Student: The target is a Roadblock/LAMTOR2 domain-containing protein from Cryptosporangium.

Target sequence: MTARWPLGPRRTSELPGPRLGTALPKRPTRLIGKKAFGTDGGSGVEREIEADVLAEIRGLRDRVRHVAGSLVASVDGRLVAHDTHGIEPDGLAALSAAVLGLSQRLIQTVGPGNFAETVTRGTHGYVATYAAGPRAVLTVVTGEETNIGRLHLEARQVANRLALLLDAVSAAERR

Starting minibinder: SYLADFLRALRRFFQLVEGEEAERFAYEFFAEFKRLGGAEDDEEVDRRFEEFMEEMREEQRRRRQ

In silico complex, binder last:
């Protein structure tokens, strides 16, 4: 658990602090599962961060055509936030964590490195999952006409901002 | 813009965390932001980030007073 960051590929020092890997992050992920009950001095800020997380994934729908839905999940399969309609978000969150776990094992089998992203192409669209720091992933569901290059551009930026926001909440909870 | 979005997220981060470790994380996330956007040699982006970091340091000092 303690060696998560150094196990990354050759450019690990150039990445945001936490990235997904074989070691889980030290900080817990509780954004959605423990909504708004913090009585610490940061509870108002934490609610603003929850709103910011939701705004990030909703904004992705606005900037990338053919997004059918998206969600943020913890690496242990808990739903953190979602922007889905007609898709069971808890089930998709659990599957996203399973995809992460299997994908990381696959990567480690063929060489050193950490999960960054994976895309599953179905007959009618895509499901893409991106690392959002060491404890979370962003999963985006799209139709088949989606510009994948545009999706990657936008989703990687969103995932980086999500990692920052979620790290803030985790750090505050340790106080 | 992407920089504005990044700095907004970073401001939220610094509302909850502080200190040397938090600053190190901020610089690591900024390096990734630049890599993702191809801005690794953009002096204006660097200047704006450093100005923002100084603003955050000053705000944290005032909060501790």
């Amino acid at each position: 658990m303690t060696a998560r960051w150094p196990l990354g590929p050759r450019r690990t020092s150039e990445l945001p602090g936490p990235r997904l890997g074989t070691a889980l992050p030290k900080r817990p992920t509780r954004l959605i599962g423990k909504k708004a009950f913090g009585t610490d001095g940061g509870s108002g800020v934490e609610r603003e961060i929850e709103a910011d997380v939701l705004a990030e994934i909703r904004g992705l729908r606005d900037r990338v055509r053919h997004v059918a839905g998206s969600l943020v999940a913890s690496v242990d399969g808990r739903l953190v936030a979602h922007d889905t309609h007609g898709i069971e978000p808890d089930g998709l969150a659990a599957l996203s964590a399973a995809v992460l776990g299997l994908s990381q094992r696959l990567i480690q089998t063929v060489g050193p490195g950490n999960f960054a992203e994976t895309v599953t192409r179905g007959t009618h669209g895509y499901v893409a999952t991106y690392a959002a720091g060491p404890r979370a992933v962003l999963t985006v569901v799209t139709g088949e006409e989606t510009n994948i290059g545009r999706l990657h551009l936008e989703a990687r930026q969103v995932a980086n901002r999500l990692a920052l926001l979620l790290d803030a909440v985790s750090a505050a909870e340790r106080r | 813009s992407y920089l504005a979005d990044f700095l907004r997220a970073l401001r939220r981060f610094f509302q909850l965390v502080e200190g040397e470790e938090a600053e190190r994380f901020a610089y690591e996330f900024f390096a990734e932001f630049k890599r993702l956007g191809g801005a690794e040699d953009d002096e204006e982006v660097d200047r704006r980030f450093e100005e923002f970091m100084e603003e955050m340091r000053e705000e944290q000092r005032r909060r501790r007073q």

Tutor: Nothing here rests on binding measurements; the structures and outcomes are all predictions.

Student: The first round is Q15F, at a binder glutamine that rests against target Val45. What happens?

Tutor: It is predicted to bind far worse than the starting design, which remains our reference, the best design so far. No reliable pose emerges, so the contacts cannot tell us why.

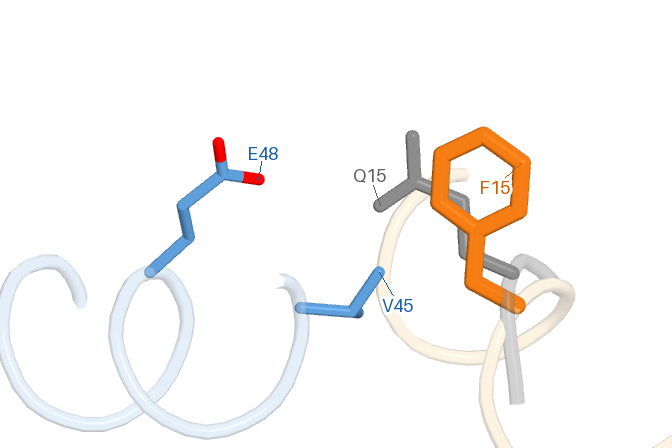
Q15F overlaid on the earlier pose near Val45 and Glu48, with the old side chain gray, the new one orange and target residues blue. Dashes in these pictures mark polar contacts in a single prediction; a bond that most other predictions lack is treated as absent in the text.

Student: What about D5M? Binder Asp5 lies against target Arg161.

Tutor: This ranks far worse and cannot be placed with confidence. Losing a negative charge beside the arginine may be the cost.

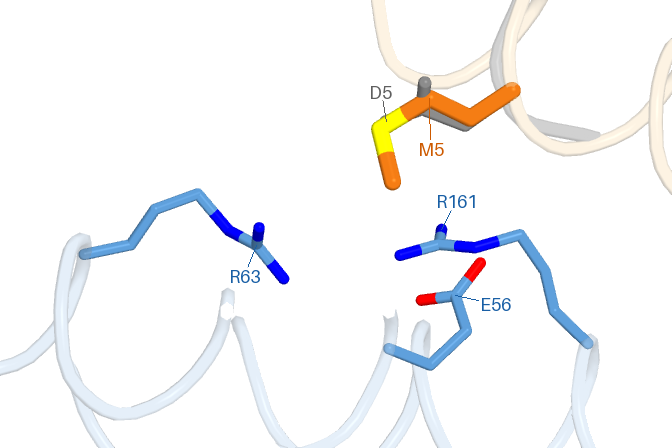
D5M overlaid on the earlier pose, near target Glu56, Arg63 and Arg161.

Student: Suppose D5Y, R12K and Q15Y come together. Binder Asp5 and Gln15 touch target Arg161 and Val45 respectively, while Arg12 forms salt bridges with target Glu48 and Asp52 and touches Ile49 and Leu165.

Tutor: The result is a far poorer predicted binder, with no dependable pose. Blame cannot be assigned, though positions 5 and 15 have each been sensitive alone.

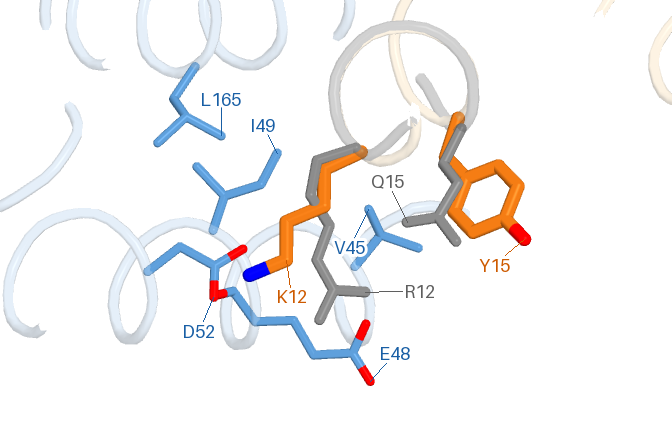
R12K and Q15Y overlaid on the earlier pose, near target Val45, Glu48 and Asp52.

Student: And D5G, A9Q and R12K? The added position, binder Ala9, sits against target Arg161 and Leu165.

Tutor: They are expected to reduce affinity greatly, and the pose is again uncertain. Glycine might loosen the first helix, or glutamine might suit its site poorly, but neither is tested alone.

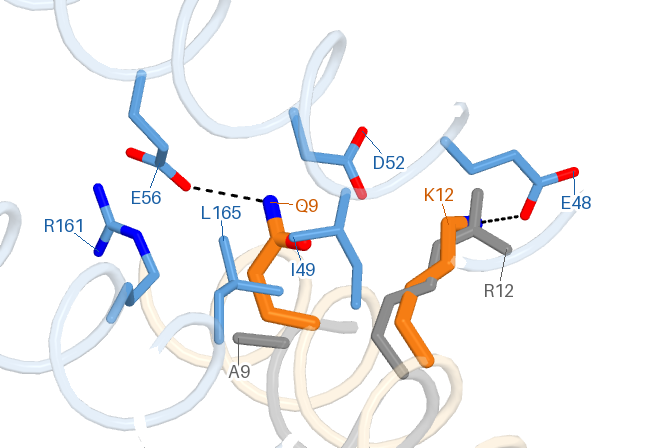
R12K and A9Q, with target Glu48, Asp52, Arg161 and Leu165.

Student: In the binder's second helix, Gly37 only grazes target Gln157. What does G37N do?

Tutor: It ranks better and becomes the reference. Asn37 hydrogen-bonds to that glutamine, so the gain probably comes from offering a polar partner where glycine has no side chain.

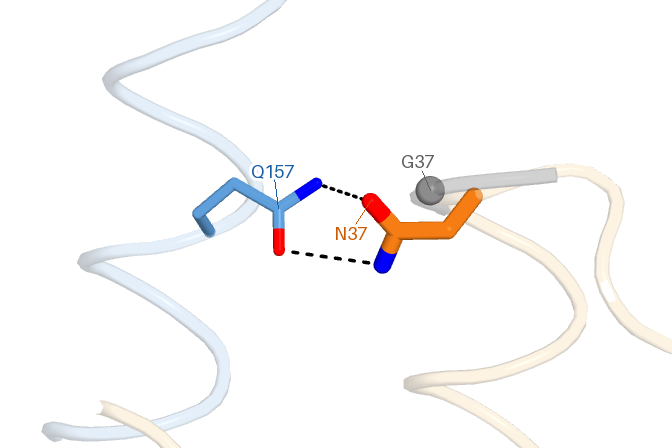
G37N beside target Gln157.

Student: How does F6W fare? Binder Phe6, in the first helix, leans on target Leu164.

Tutor: The variant is predicted to bind better, and the substitution is kept. Trp6 hydrogen-bonds to target Gln157 and lies against Asn160 and Arg161, although the second helix loses contacts with target Asn160 and Ala163. A broad ring that also donates a hydrogen bond seems to suit this partly polar surface.

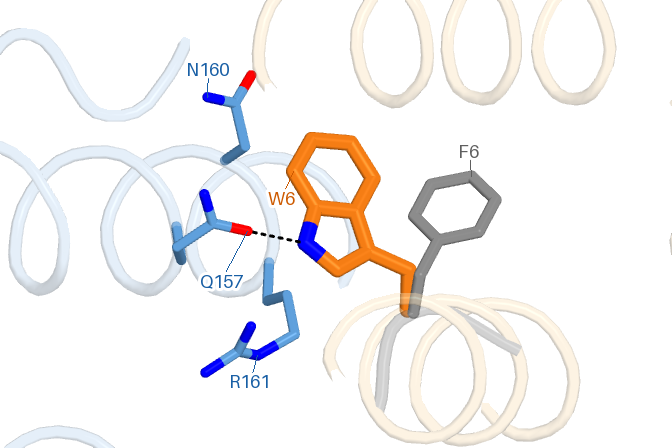
F6W with target Gln157, Asn160 and Arg161, the old binder overlaid on the new pose.

Student: Next come R12Q, F25Y and E28L. Binder Arg12 holds its salt bridges, Phe25 touches target Leu164, and Glu28 has no steady partner.

Tutor: Together they rank far worse, without a trustworthy pose. Glutamine cannot form salt bridges, but the second-helix substitutions could equally be responsible.

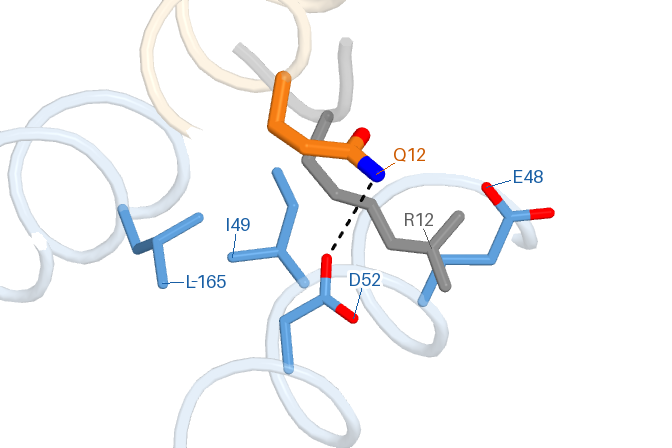
R12Q with target Glu48, Ile49, Asp52 and Leu165.

Student: What of F29H? In the reference, this second-helix phenylalanine contacts target Arg161 and Leu164.

Tutor: It is expected to enhance affinity and is carried forward. His29 meets target Ala163 and Leu164, and the pose shifts. Binder Trp6 moves its hydrogen bond to target Asn160, and both it and Ala9 settle against target Leu164. The smaller ring may let the helices seat better.

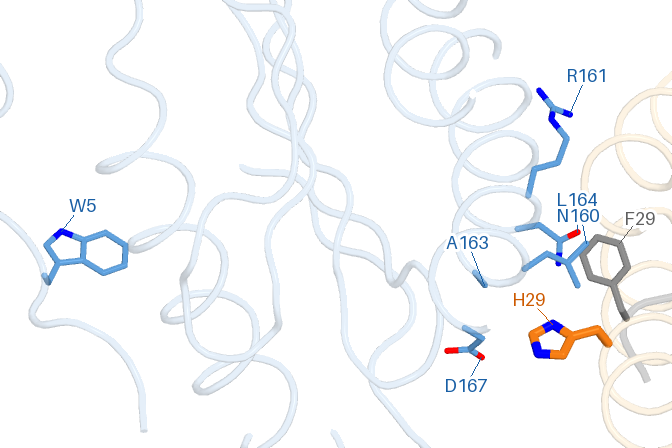
F29H with target Asn160, Arg161, Ala163, Leu164 and Asp167.

Student: N37D changes the binder asparagine that hydrogen-bonds to target Gln157. How does it compare?

Tutor: It is a poorer predicted binder. Asp37 hardly reaches the glutamine, and binder Trp6 loses its hydrogen bond, even as Phe25 gains contacts. An amide can donate a hydrogen bond whereas a carboxylate only accepts, which may be the difference.

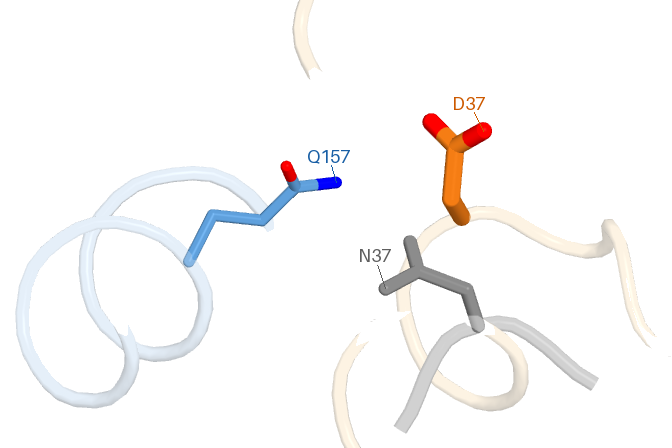
N37D beside target Gln157.

Student: And Y2R? Early in the first helix, binder Tyr2 hydrogen-bonds to target Glu154 and touches Leu153 and Gln157.

Tutor: That ranks worse. Arg2 forms a salt bridge with target Glu154 and still meets Gln157, but loses Leu153 as the pose shifts. The charge pair apparently fails to replace the ring's fit.

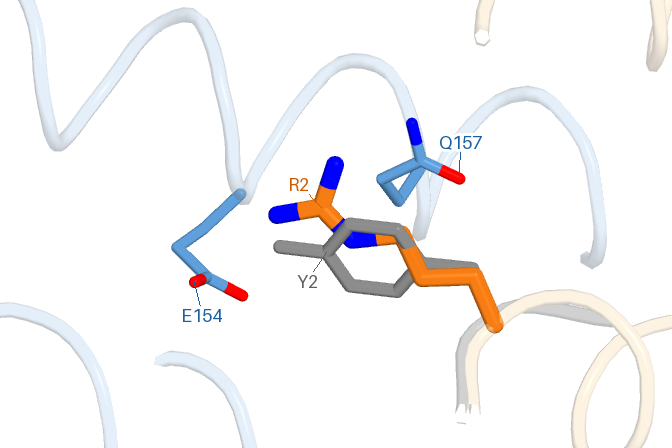
Y2R with target Glu154 and Gln157, the old binder overlaid on the new pose.

Student: Take R12E, L16E and F25K. Binder Arg12 pairs with target Glu48 and Asp52, Leu16 covers a patch including target Val45, Ile49 and Ala168, and Phe25 now touches target Asp167.

Tutor: Predicted binding is about the same, so the reference stays. Glu12 faces like charges and Glu16 covers less of the patch, while Lys25 gains a salt bridge to target Asp167. These effects may offset each other, and Arg12 is evidently replaceable in this combination.

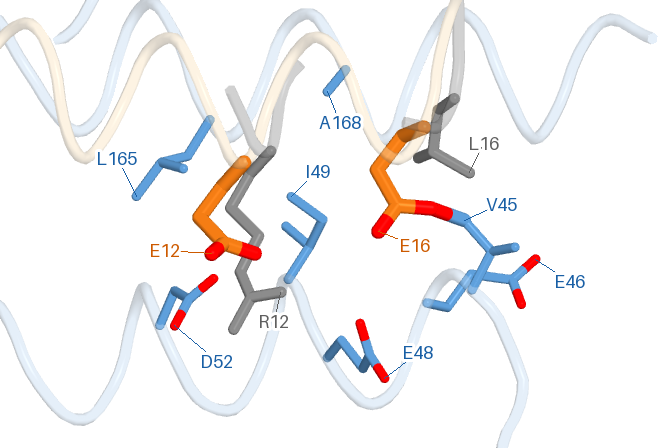
L16E and R12E with target Val45, Glu48, Ile49, Asp52 and Ala168.

Student: What does Y2D do, replacing the tyrosine that meets target Leu153, Glu154 and Gln157?

Tutor: It is predicted to bind far worse. The pose shifts and Asp2 merely brushes target Gln157. A short acid probably cannot supply the ring's contacts and may be repelled by target Glu154.

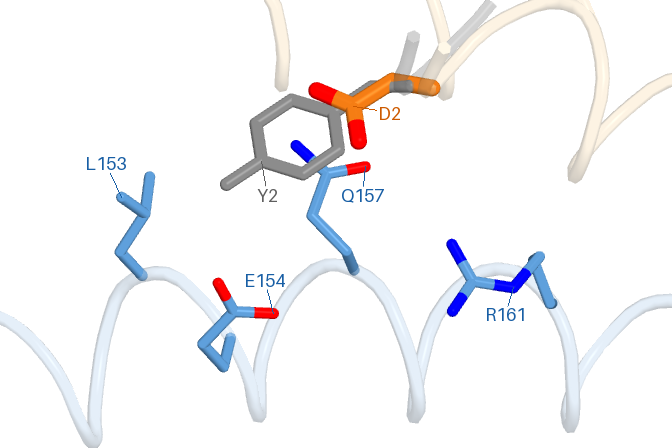
Y2D with target Leu153, Glu154, Gln157 and Arg161.

Student: Binder Phe33, in the second helix, skims target Gln157 and Asn160. What about F33W?

Tutor: The ranking is essentially unchanged, and it is not kept. Trp33 makes the same glancing contact, so the extra bulk seems to find little use.

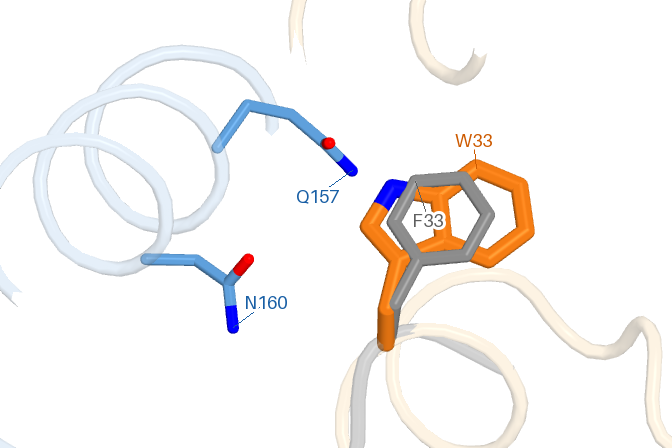
F33W with target Gln157 and Asn160, the old binder overlaid on the new pose.

Student: How about Y2M, again at the tyrosine hydrogen-bonded to target Glu154?

Tutor: A large reduction in affinity is expected. Met2 touches only target Gln157, suggesting that the lost Leu153 and Glu154 contacts matter when nothing else is substituted.

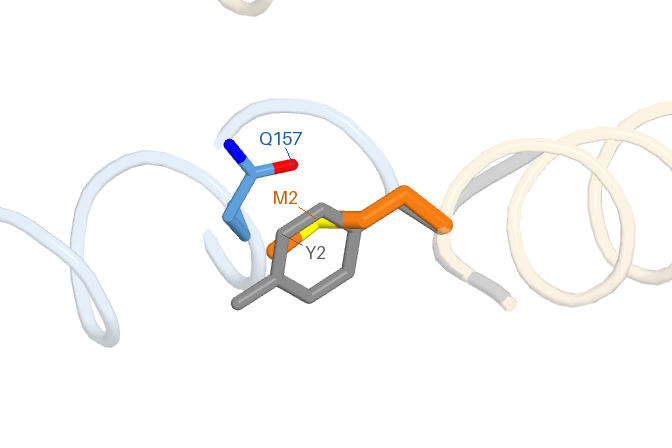
Y2M with target Gln157, the old binder overlaid on the new pose.

Student: This round combines F13V, Q15E and F25R. The old residues touch target Ala168, Val45 and Asp167, respectively.

Tutor: That gives a better predicted binder and a new reference. Val13 contacts target Leu164 and Ala168, while Arg25 forms a salt bridge with target Asp167 and touches Ala171. These gains may outweigh the like charges of Glu15 near target Glu48 and Arg25 near target Arg174, but no single substitution can take the credit.

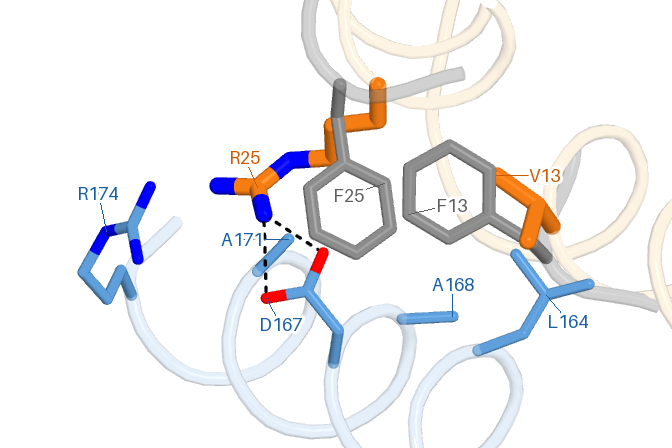
F13V and F25R with target Leu164, Asp167, Ala168, Ala171 and Arg174.

Student: In the binder's loop, Glu18 just reaches target Arg175. What follows from E18R?

Tutor: It ranks about level, so Glu18 stays. Arg18 finds no lasting target contact, and there is probably little to lose here.

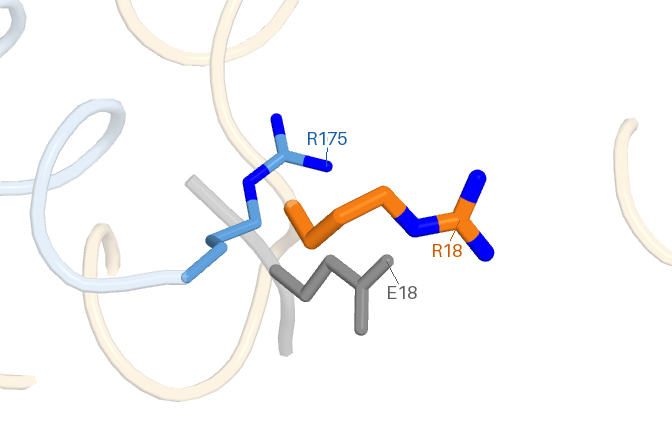
E18R near target Arg175.

Student: Consider Y2A, A9M and R25L. Binder Tyr2 meets target Leu153, Glu154 and Gln157, Ala9 touches target Arg161 and Leu165, and Arg25 pairs with target Asp167.

Tutor: The set is predicted to bind better and becomes the reference. Ala2 scarcely touches the target, but Met9 reaches across target Glu56, Arg161, Leu164 and Leu165, and Leu25 rests on target Asp167 and Ala168. The added nonpolar packing may repay the lost tyrosine and salt bridge, though the contributions cannot be separated.

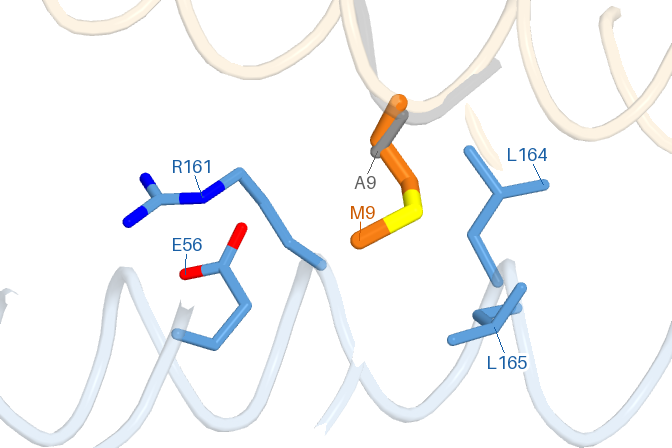
A9M with target Glu56, Arg161, Leu164 and Leu165.

Student: And W6Q? Binder Trp6 hydrogen-bonds to target Asn160 and lies on Leu164.

Tutor: It ranks worse. Gln6 only grazes target Asn160, Arg161 and Leu164. A polar group apparently does not suffice without the ring's reach and surface.

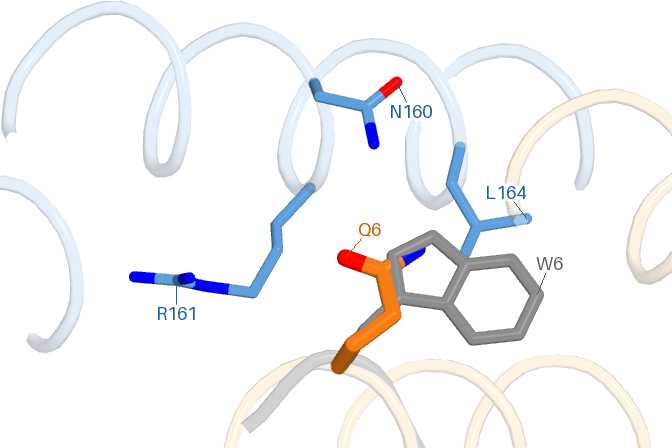
W6Q with target Asn160, Arg161 and Leu164.

Student: What does E18R do in this reference, where binder Glu18 has a salt bridge with target Arg175?

Tutor: Expected affinity hardly moves, and the reference stands. Arg18 puts like charges together, so that salt bridge seems to contribute little, perhaps because water screens it.

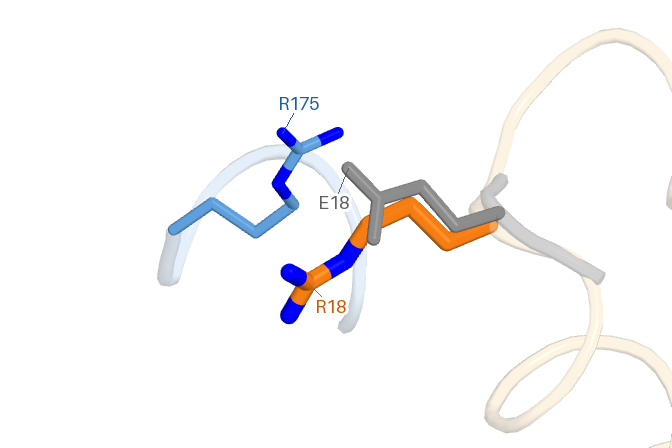
E18R in the updated reference, near target Arg175.

Student: Which design is best overall?

Tutor: The one carrying Y2A, F6W, A9M, F13V, Q15E, F25L, F29H and G37N relative to the start. It ranks far better than the starting design, and its interface is predicted with confidence.

Its sequence: SALADWLRMLRRVFELVEGEEAERLAYEHFAEFKRLNGAEDDEEVDRRFEEFMEEMREEQRRRRQ

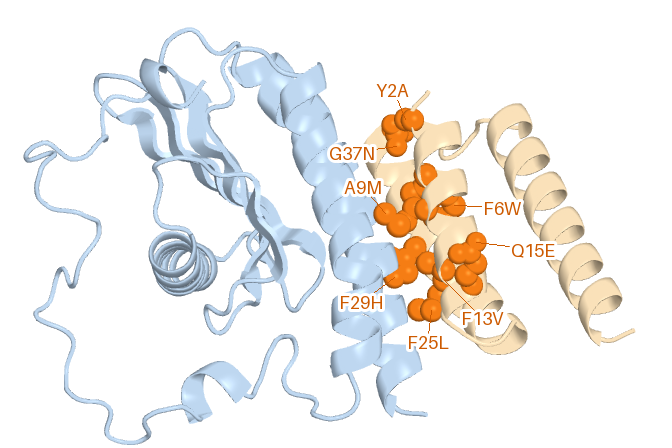
The final complex, with the target pale blue, the binder pale orange and side chains that differ from the start as orange spheres.

Student: So what does this target want from a binder?

Tutor: The predictions favor nonpolar packing around target Leu164, Leu165 and Ala168, supplied by binder Trp6, Met9, Leu10, Val13, Val17 and Leu25, with polar partners alongside. The clearest support is for tryptophan at binder position 6, hydrogen-bonding to target Asn160; histidine at 29, which in the final design hydrogen-bonds to target Asp167; and asparagine at 37, facing target Gln157. Met9, Val13 and Leu25 are favored only as members of groups.

They also favor keeping binder Asp5 beside target Arg161. Binder Arg12 complements target Glu48 and Asp52, although one combination tolerates reversing its charge, and the charge at binder position 18 matters little.

On the binder, they argue against methionine at 5, glutamine at 6, phenylalanine at 15 and aspartate at 37. Every lone replacement of Tyr2 lowers predicted binding, and giving it up is favored only alongside new packing at positions 9 and 25.